Editing an antibody Fv against a Microbulbifer CBS domain protein

This site posed a mixed chemical problem. Greasy side chains on a strand and a neighbouring helix lay beside an aspartate and an arginine, so a binder had to cover a nonpolar patch while accommodating charges of both signs. The target was a CBS domain-containing protein from Microbulbifer, possibly a single domain of it, and the binder was an antibody Fv. All structures and binding outcomes here were predicted by computer, and none was measured.

Target: MKNLNVLQLHEFDKLVFPDEFSELSLDSPALSFMSDFKSHHPALLTRSVSALDAAQVMQAGHLSALLVLDREGVFTGLLTADDISYQRVMQRVAEGVPRQELTVGDLMRARSELKILSYQQVEKSSIRDVLEAMRRQGQRDCLVVDLHNHHVRGLICASEVGKRLHADIQINAVPTFADIQRAVSPAH

Starting Fv: VH: QVQLQESGGGLVNLGGSMTLSCVASGFDSLFDILSWVRQTPEKTLELVAAIFLGLNLTYYPDTLKGRVTISRDNAKKTLYLQMSSLNFEDTALYYCARLRLEDSYFDYWGQGTTVTVSS VL: DIELTQSPPSLPVSLGDQVSISCRSSQSYSSYLASYYLHWYLQKPGQSPKLVIYKVSNLASGVPDRFSGSGSGTDFTLKISRVAAEDLGLYFCSQRLFLSYTFGSGTKLEIK

Structure prediction before any mutation:
């Protein structure tokens, strides 16, 4: 049982508001940048949904990522806004699939292609540590997995990290973790 | 195996509020879109609300936005429709119906529950 | 904002007749998916609507092959080659555009 000291409010104690905590840095906890599935229901879709419908639904719901299941409820992949971008869709069309016939399953990154970090390590890490670990992976996002319980616990997206760190991104494509690290790290 | 059963209809006063229920079982609730579709006395069909269960995303037609709320109690497998500021145009037979996004048609419908708005 | 106008609103028939029901979409800039998500339902008296044709031309499970659907762009047609008694009732087309769902004005198929 933990002992708690009950204290009196001092005249110097001040209210704070969310805006005073909105600034994040490379030294901020990595979990501050994670979409935490313990706290929020992940957005789910089946692999057979059309890519056009998925894009419309993501836009309407302001969703940046979807976890993709098969009809049996098995997790099969990840779909992000980058995966359904015009560039990615046209790449698949050039490979011979009509645009209206493209599905979430055609564009998603399959389970075997996904890179992960352990929740146990991430919860003790800064976002700087995540950027360094993912630097050479060429990835735009990573899943965070609780290896003890075998739970997919959350998702970290490089674009969201860059946005919240106010990184100056000067490329026309969705950035990788390496792109973010270069943008926010001091020159050496 | 799939079952939809509406309830909660009846007579309601102009400007009043009402909640309809639909027990929806036999679905893969993570992937289904559950909805309320109403049929007026003139037999016109219109979508009232939909909820995308796997996305936790709701949809309302512009003409009904602000007056209706759809929700789902997953433990009870029950879909709800809350309506407020009822007017005479809300008099209708209310169906609970299911569709999937990849198909985009209603494949299961309940029996309907009637709402009558009176003065 | 899509309106689906069906014609005729009422269609008196004799059993065995060949009939056509028309559905016209008001959308002038519809997406490819809006055109493909056109469906037809039959509502028999005292019953809920049941799917007859999905995605313009595909027969729903258990629907006899005397039914057919066709169309493109803004104009769609349901045909019945030989009307049976079980085909009588109220027909609706429907179309999905983005997250919205619209039903047609309805066509009543009834005996003369």
């Amino acid at each position: 049982m933990k002992n708690l000291n009950v204290l009196q409010l001092h005249e110097f104690d001040k209210l704070v508001f969310p805006d005073e905590f909105s600034e994040l840095s490379l030294d901020s906890p990595a979990l501050s940048f994670m979409s935490d599935f313990k706290s929020h229901h992940p957005a789910l879709l089946t692999r057979s949904v059309s890519a056009l419908d998925a894009a419309q639904v993501m836009q309407a719901g302001h969703l940046s990522a979807l976890l993709v299941l098969d009809r049996e409820g098995v997790f099969t992949g990840l779909l992000t806004a980058d995966d359904i971008s015009y560039q990615r869709v046209m790449q698949r069309v050039a490979e011979g699939v009509p645009r209206q016939e493209l599905t979430v399953g055609d564009l998603m990154r399959a389970r075997s292609e996904l890179k992960i970090l352990s929740y146990q390590q991430v919860e003790k890490s800064s976002i700087r540590d995540v950027l360094e670990a993912m630097r050479r992976q060429g990835q735009r996002d990573c899943l965070v997995v609780d290896l003890h319980n075998h739970h997919v616990r959350g998702l970290i997206c490089a674009s969201e990290v860059g946005k919240r760190l106010h990184a100056d991104i000067q490329i026309n494509a969705v950035p990788t973790f390496a792109d973010i690290q270069r943008a926010v790290s001091p020159a050496h | 195996q799939v079952q939809l059963q509406e309830s909660g209809g009846g007579l309601v006063n102009l400007g009043g509020s009402m909640t309809l229920s639909c027990v929806a079982s036999g679905f893969d609730s993570l992937f289904d879109i559950l909805s309320w579709v109403r049929q007026t006395p003139e037999k016109t069909l219109e979508l009232v609300a939909a909820i995308f269960l796997g996305l936790n995303l709701t949809y309302y037609p512009d003409t009904l936005k602000g007056r209706v709320t759809i929700s789902r109690d997953n433990a009870k497998k029950t879909l709800y429709l809350q309506m407020s500021s009822l007017n005479f145009e809300d008099t209708a037979l209310y169906y609970c119906a299911r569709l999937r996004l990849e198909d985009s048609y209603f494949d299961y419908w309940g029996q309907g529950t009637t709402v009558t708005v009176s003065s | 904002d899509i309106e689906l106008t069906q014609s005729p609103p009422s269609l008196p028939v004799s059993l065995g007749d060949q009939v056509s029901i028309s559905c016209r979409s008001s959308q002038s800039y519809s997406s490819y998916l809006a055109s493909y998500y056109l469906h037809w339902y039959l509502q028999k008296p005292g019953q809920s609507p049941k799917l007859v044709i999905y995605k313009v031309s595909n027969l729903a499970s258990g629907v006899p092959d005397r039914f057919s659907g066709s169309g493109s762009g803004t104009d769609f047609t349901l045909k019945i080659s030989r009307v049976a008694a079980e085909d009588l009732g109220l027909y609706f087309c429907s179309q999905r555009l983005f997250l919205s769902y619209t039903f047609g004005s309805g066509t009543k198929l009834e005996i003369k």

Numbering runs sequentially along each chain, with no antibody scheme. Residues marked heavy or light belong to the binder, and all others to the target. Each mutant was made from, and compared with, the template, meaning the best design up to that point.

Mutant 1. Heavy p.Leu57Ser, p.Arg100Leu and p.Leu101Thr together made a far poorer predicted binder. In the template, heavy Leu101 had rested on Val49 and Asp53, heavy Leu57 had grazed Val57, Ala60 and Gly61, and heavy Arg100 had sat near the like-charged Arg71. The mutant could not be placed reliably on the target. Trading two leucines for small polar residues may have cost more than removing the repulsion gained, but the edits were not separated.

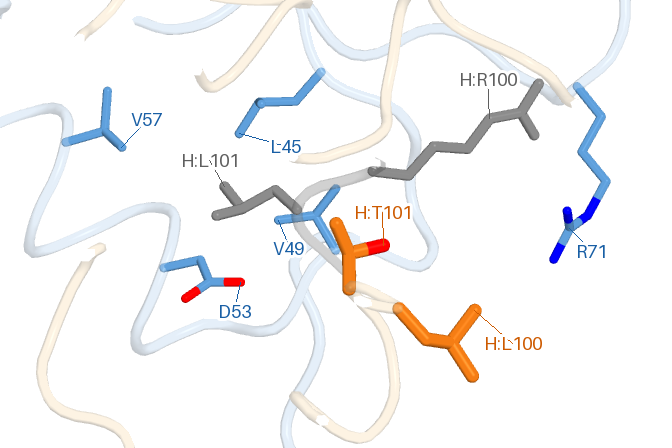
Heavy p.Leu101Thr and p.Arg100Leu near target Leu45, Val49, Asp53, Val57 and Arg71, with old side chains gray, new ones orange and target residues blue. Only one of the repeated predictions is pictured each time, with dashes for its possible hydrogen bonds; the text follows the consensus of the predictions, so the two can differ.

Mutant 2. With heavy p.Leu57Phe, predicted affinity was lower. The ring packed against Val57 and Gly61, which leucine had only brushed, but heavy Leu101 lost its contact with Asp53. The extra bulk may have pushed the Fv off its seat elsewhere.

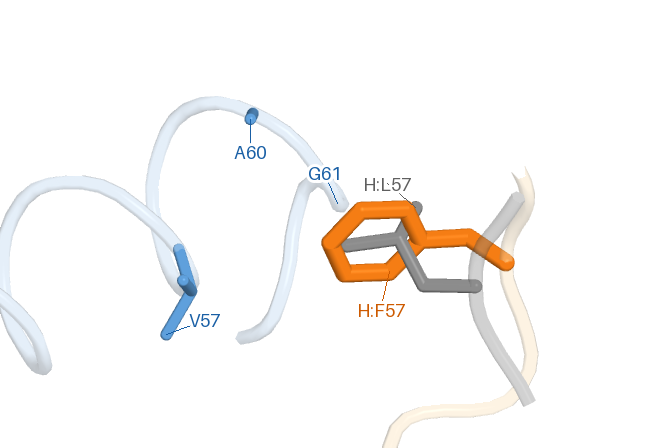
Heavy p.Leu57Phe beside target Val57, Ala60 and Gly61.

Mutant 3. Heavy p.Leu55Asp sharply reduced predicted binding. The leucine, in CDR-H2, had nestled against Ala43, Leu45 and Val57, and without it no dependable binding mode emerged. A carboxylate there would have had to shed water with no charged partner among those residues, a likely reason for the loss.

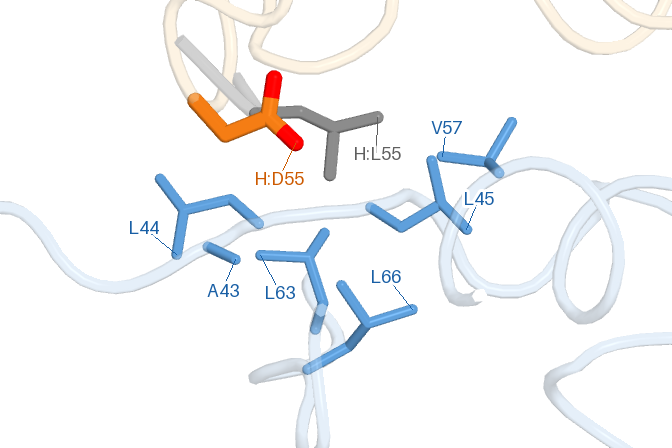
Heavy p.Leu55Asp, laid onto the template's pose, near target Ala43, Leu44, Leu45, Val57, Leu63 and Leu66.

Mutant 4. Heavy p.Leu55Arg, with light p.Leu33His and p.Leu99Phe, left the Fv much less likely to bind, by the model. Light Leu33 had packed on Leu52, and light Leu99 had lightly touched Val57 and Ala60. The new complex was too uncertain to read. Another charge at heavy 55, facing the same nonpolar patch, was the natural suspect, though it was not tested alone.

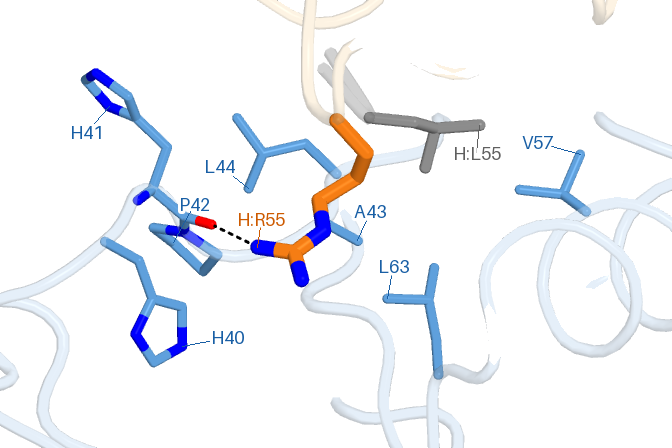
Heavy p.Leu55Arg near target His40, His41, Pro42, Ala43, Leu44, Val57 and Leu63.

Mutant 5. For heavy p.Phe31Tyr and p.Leu101Asn plus light p.Tyr37Leu, predicted affinity was far lower. Heavy Phe31 had lain on Thr46, Leu69 and Gly73, heavy Leu101 on Val49 and Asp53, and light Tyr37 had hydrogen-bonded to Asp53. No credible pose remained. The edits put polar groups at two packing positions and removed a hydrogen-bonding hydroxyl, and any of these could have mattered.

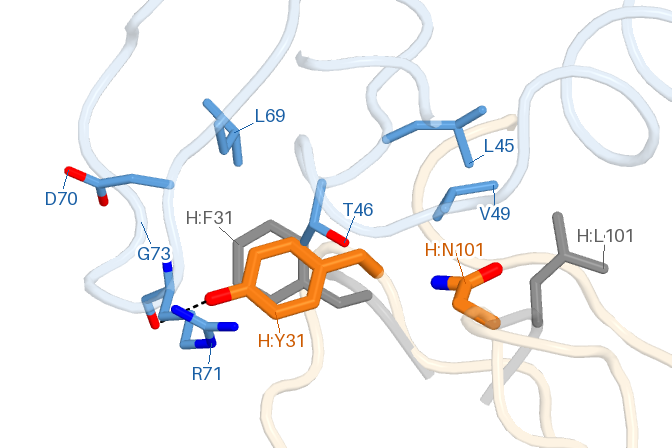
Heavy p.Phe31Tyr and p.Leu101Asn near target Leu45, Thr46, Val49, Leu69, Asp70, Arg71 and Gly73.

Mutant 6. Light p.Leu33His on its own improved predicted binding, and this mutant became the template. The histidine gave up leucine's packing on Leu52 and only skimmed Ser50 and Gln100, while heavy Phe31 gained contact with Arg71. The local contacts did not explain the gain, but the result suggested that this edit had not been the main trouble in mutant 4.

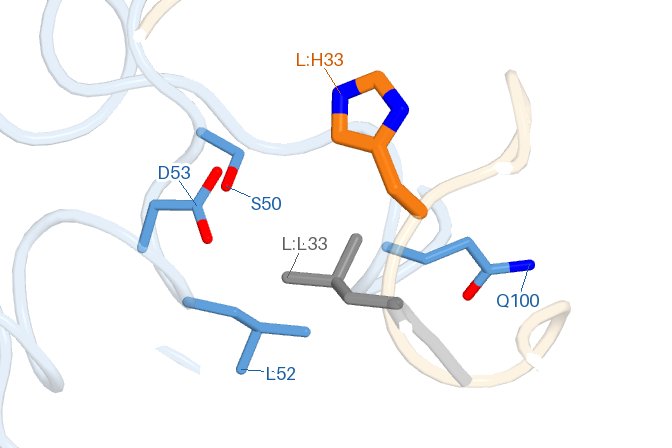
Light p.Leu33His near target Ser50, Leu52, Asp53 and Gln100.

Mutant 7. Light p.Ser31Tyr with p.Tyr32Leu gave a poorer predicted binder. Both original CDR-L1 residues had made glancing contact with Leu52 and Gln100, and neither replacement held onto the target. Light His33 now packed on Leu52, but heavy Phe31 lost Arg71. The loop may have settled differently, although such faint contacts explained little.

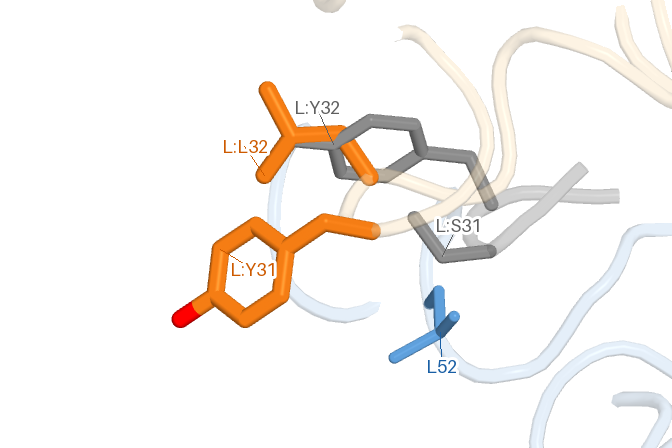
Light p.Tyr32Leu and p.Ser31Tyr near target Leu52.

Mutant 8. Predicted binding was reduced by heavy p.Gly54Ile combined with light p.Tyr32Phe and p.Ala34Phe. Heavy Gly54 had formed a backbone-to-backbone hydrogen bond with Leu44, whereas isoleucine merely brushed that residue, perhaps because its branched side chain hindered close approach. Both new phenylalanines lost the faint contacts of their predecessors. Heavy Phe31 moved from Arg71 toward Leu44 and Leu45, and heavy Phe52 reached Val57, but heavy Leu30 left Leu44 and heavy Leu55 left Leu45. No single edit could be blamed.

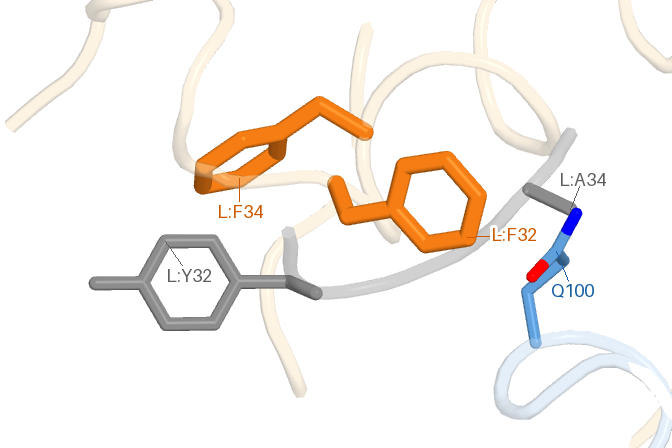
Light p.Tyr32Phe and p.Ala34Phe near target Gln100, with the old binder laid onto the new pose.

Mutant 9. Heavy p.Leu101Ile, p.Glu102Asp and p.Ser104Glu, all in CDR-H3, gave higher predicted affinity and were carried forward together. The pose shifted. Heavy Ile101 packed on Leu45, where leucine had met Val49. Heavy Asp102 kept the glutamate's hydrogen bond to Thr46 and salt bridge to Arg71 and added a hydrogen bond to Ser48, while heavy 104 had no lasting contact before or after. Heavy Phe31 left Arg71 for Leu44 and Leu45, and heavy Phe52 also reached Leu45, as heavy Leu55 let go of it and heavy Gly54 lost its backbone bond. The shorter acid and the regrouping around Leu45 plausibly helped, but no edit was isolated.

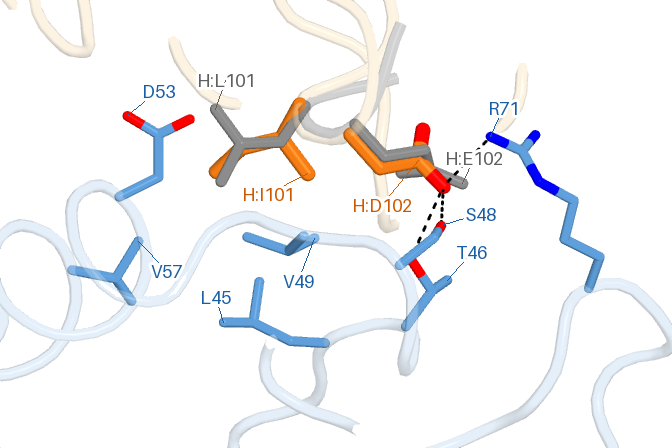
Heavy p.Glu102Asp and p.Leu101Ile near target Leu45, Thr46, Ser48, Val49, Asp53, Val57 and Arg71.

Mutant 10. The combination of heavy p.Leu55Gln, heavy p.Arg100Lys and light p.Tyr32Met was a much poorer predicted binder. Heavy Leu55 had still packed on Ala43, heavy Arg100 had remained near Arg71, and light Tyr32 had been clear of the target. The model found no convincing placement. Like aspartate and arginine, glutamine brought a polar group to heavy 55, so the result fitted a need for nonpolar character there, though the other edits may have contributed.

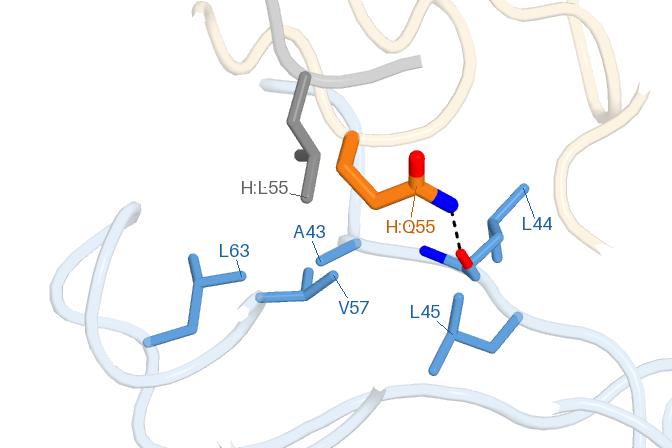
Heavy p.Leu55Gln near target Ala43, Leu44, Leu45, Val57 and Leu63.

Mutant 11. Light p.His33Leu with p.Leu97Val made the Fv more likely to bind, by the model, and it became the template. The restored leucine packed on Ala51 and Leu52, where histidine had only grazed Leu52. Light Val97 reached Gln56, which the longer leucine had not steadily done. Heavy Leu57, heavy Ile101 and light Tyr32 gained Gly61, Val49 and Ser85 respectively, while heavy Leu30 lost Leu44, heavy Phe31 lost Leu69 and light Tyr37 lost Gln100. Given mutant 6, either the shifted pose now suited leucine at light 33 or the valine supplied the gain.

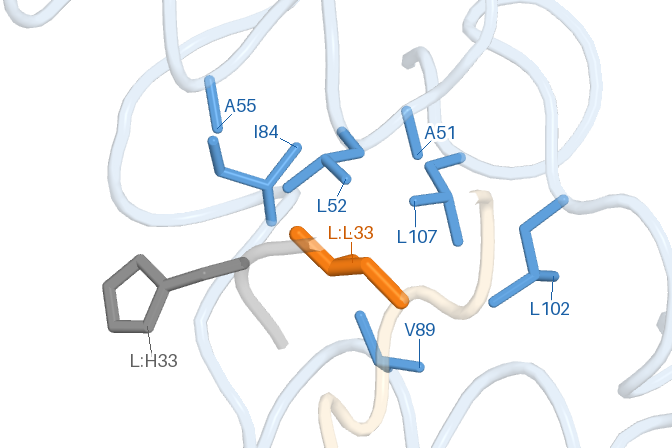
Light p.His33Leu near target Ala51, Leu52, Ala55, Ile84, Val89, Leu102 and Leu107, with the old binder laid onto the new pose.

Mutant 12. After light p.Tyr37Ile, predicted binding was essentially unchanged, and the template was kept. The tyrosine had leaned on Glu101, and isoleucine made no lasting contact. Light Tyr29 and light Ala34 picked up Leu52, which may have offset the loss.

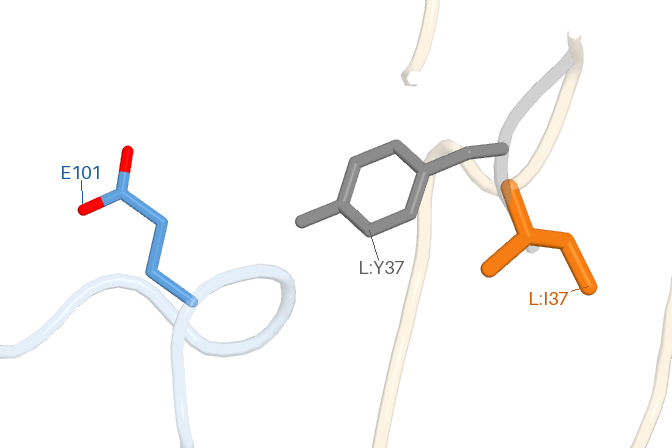
Light p.Tyr37Ile near target Glu101.

Mutant 13. Heavy p.Arg100Gly led to much lower predicted affinity. Neither residue held a steady contact with the target, yet neighbouring heavy Ile101 lost its packing on Leu45. The arginine had probably helped shape CDR-H3, and flexible glycine may have let the loop slacken.

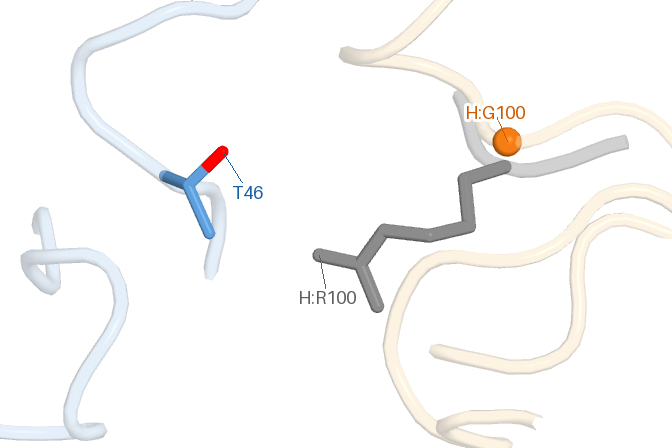
Heavy p.Arg100Gly near target Thr46.

Mutant 14. With heavy p.Leu57Val and light p.Arg96Leu, predicted binding was greatly reduced. The valine kept Ala60 but fell short of Gly61, and leucine at light 96 abolished the salt bridge to Asp53. Heavy Phe52 also lost Leu45. A new hydrogen bond from heavy Glu104 to Ser50, and light Tyr29 packing on Leu52, did not compensate. Depriving Asp53 of its counter-charge seemed the likelier cause, though the edits were not tested apart.

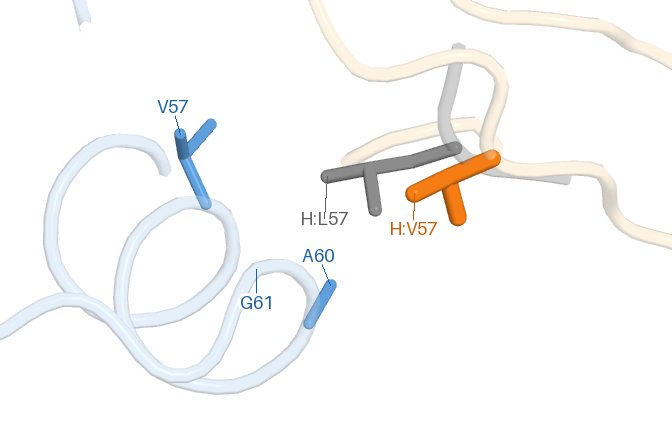
Heavy p.Leu57Val beside target Val57, Ala60 and Gly61.

The best design overall was mutant 11, a far better predicted binder than the start, with a confidently modelled interface. It carried heavy p.Leu101Ile, p.Glu102Asp and p.Ser104Glu and light p.Leu97Val, with light 33 back at leucine.

Final Fv: VH: QVQLQESGGGLVNLGGSMTLSCVASGFDSLFDILSWVRQTPEKTLELVAAIFLGLNLTYYPDTLKGRVTISRDNAKKTLYLQMSSLNFEDTALYYCARLRIDDEYFDYWGQGTTVTVSS VL: DIELTQSPPSLPVSLGDQVSISCRSSQSYSSYLASYYLHWYLQKPGQSPKLVIYKVSNLASGVPDRFSGSGSGTDFTLKISRVAAEDLGLYFCSQRVFLSYTFGSGTKLEIK

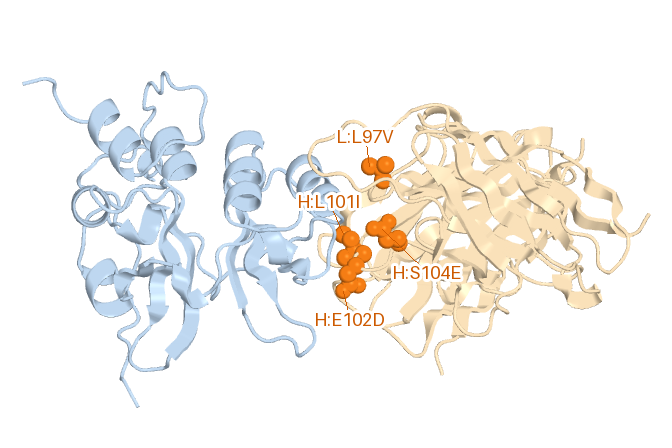
The whole final complex, with the target pale blue, the binder pale orange and side chains that differ from the start as orange spheres.

The predictions favored nonpolar cover for the target's strand and helix: heavy Phe31, Phe52 and Ile101 around Leu45, heavy Leu55 on Ala43, and a medium-sized leucine at heavy 57 against Ala60 and Gly61. Polar groups fitted where they had partners, with a short acid at heavy 102 hydrogen-bonding to Thr46 and Ser48, and light Arg96 pairing with Asp53. The favored design also set light Leu33 and Tyr36 on Leu52, light Val97 and Phe98 on Gln56, and light Tyr32 against the backbone of Ile84 and Tyr86. Light 37 tolerated losing its ring in that pose. The predictions disfavored charged or polar residues at heavy 55, phenylalanine at heavy 57 and glycine at heavy 100, and, less certainly, polar residues at heavy 101 and loss of the positive charge at light 96.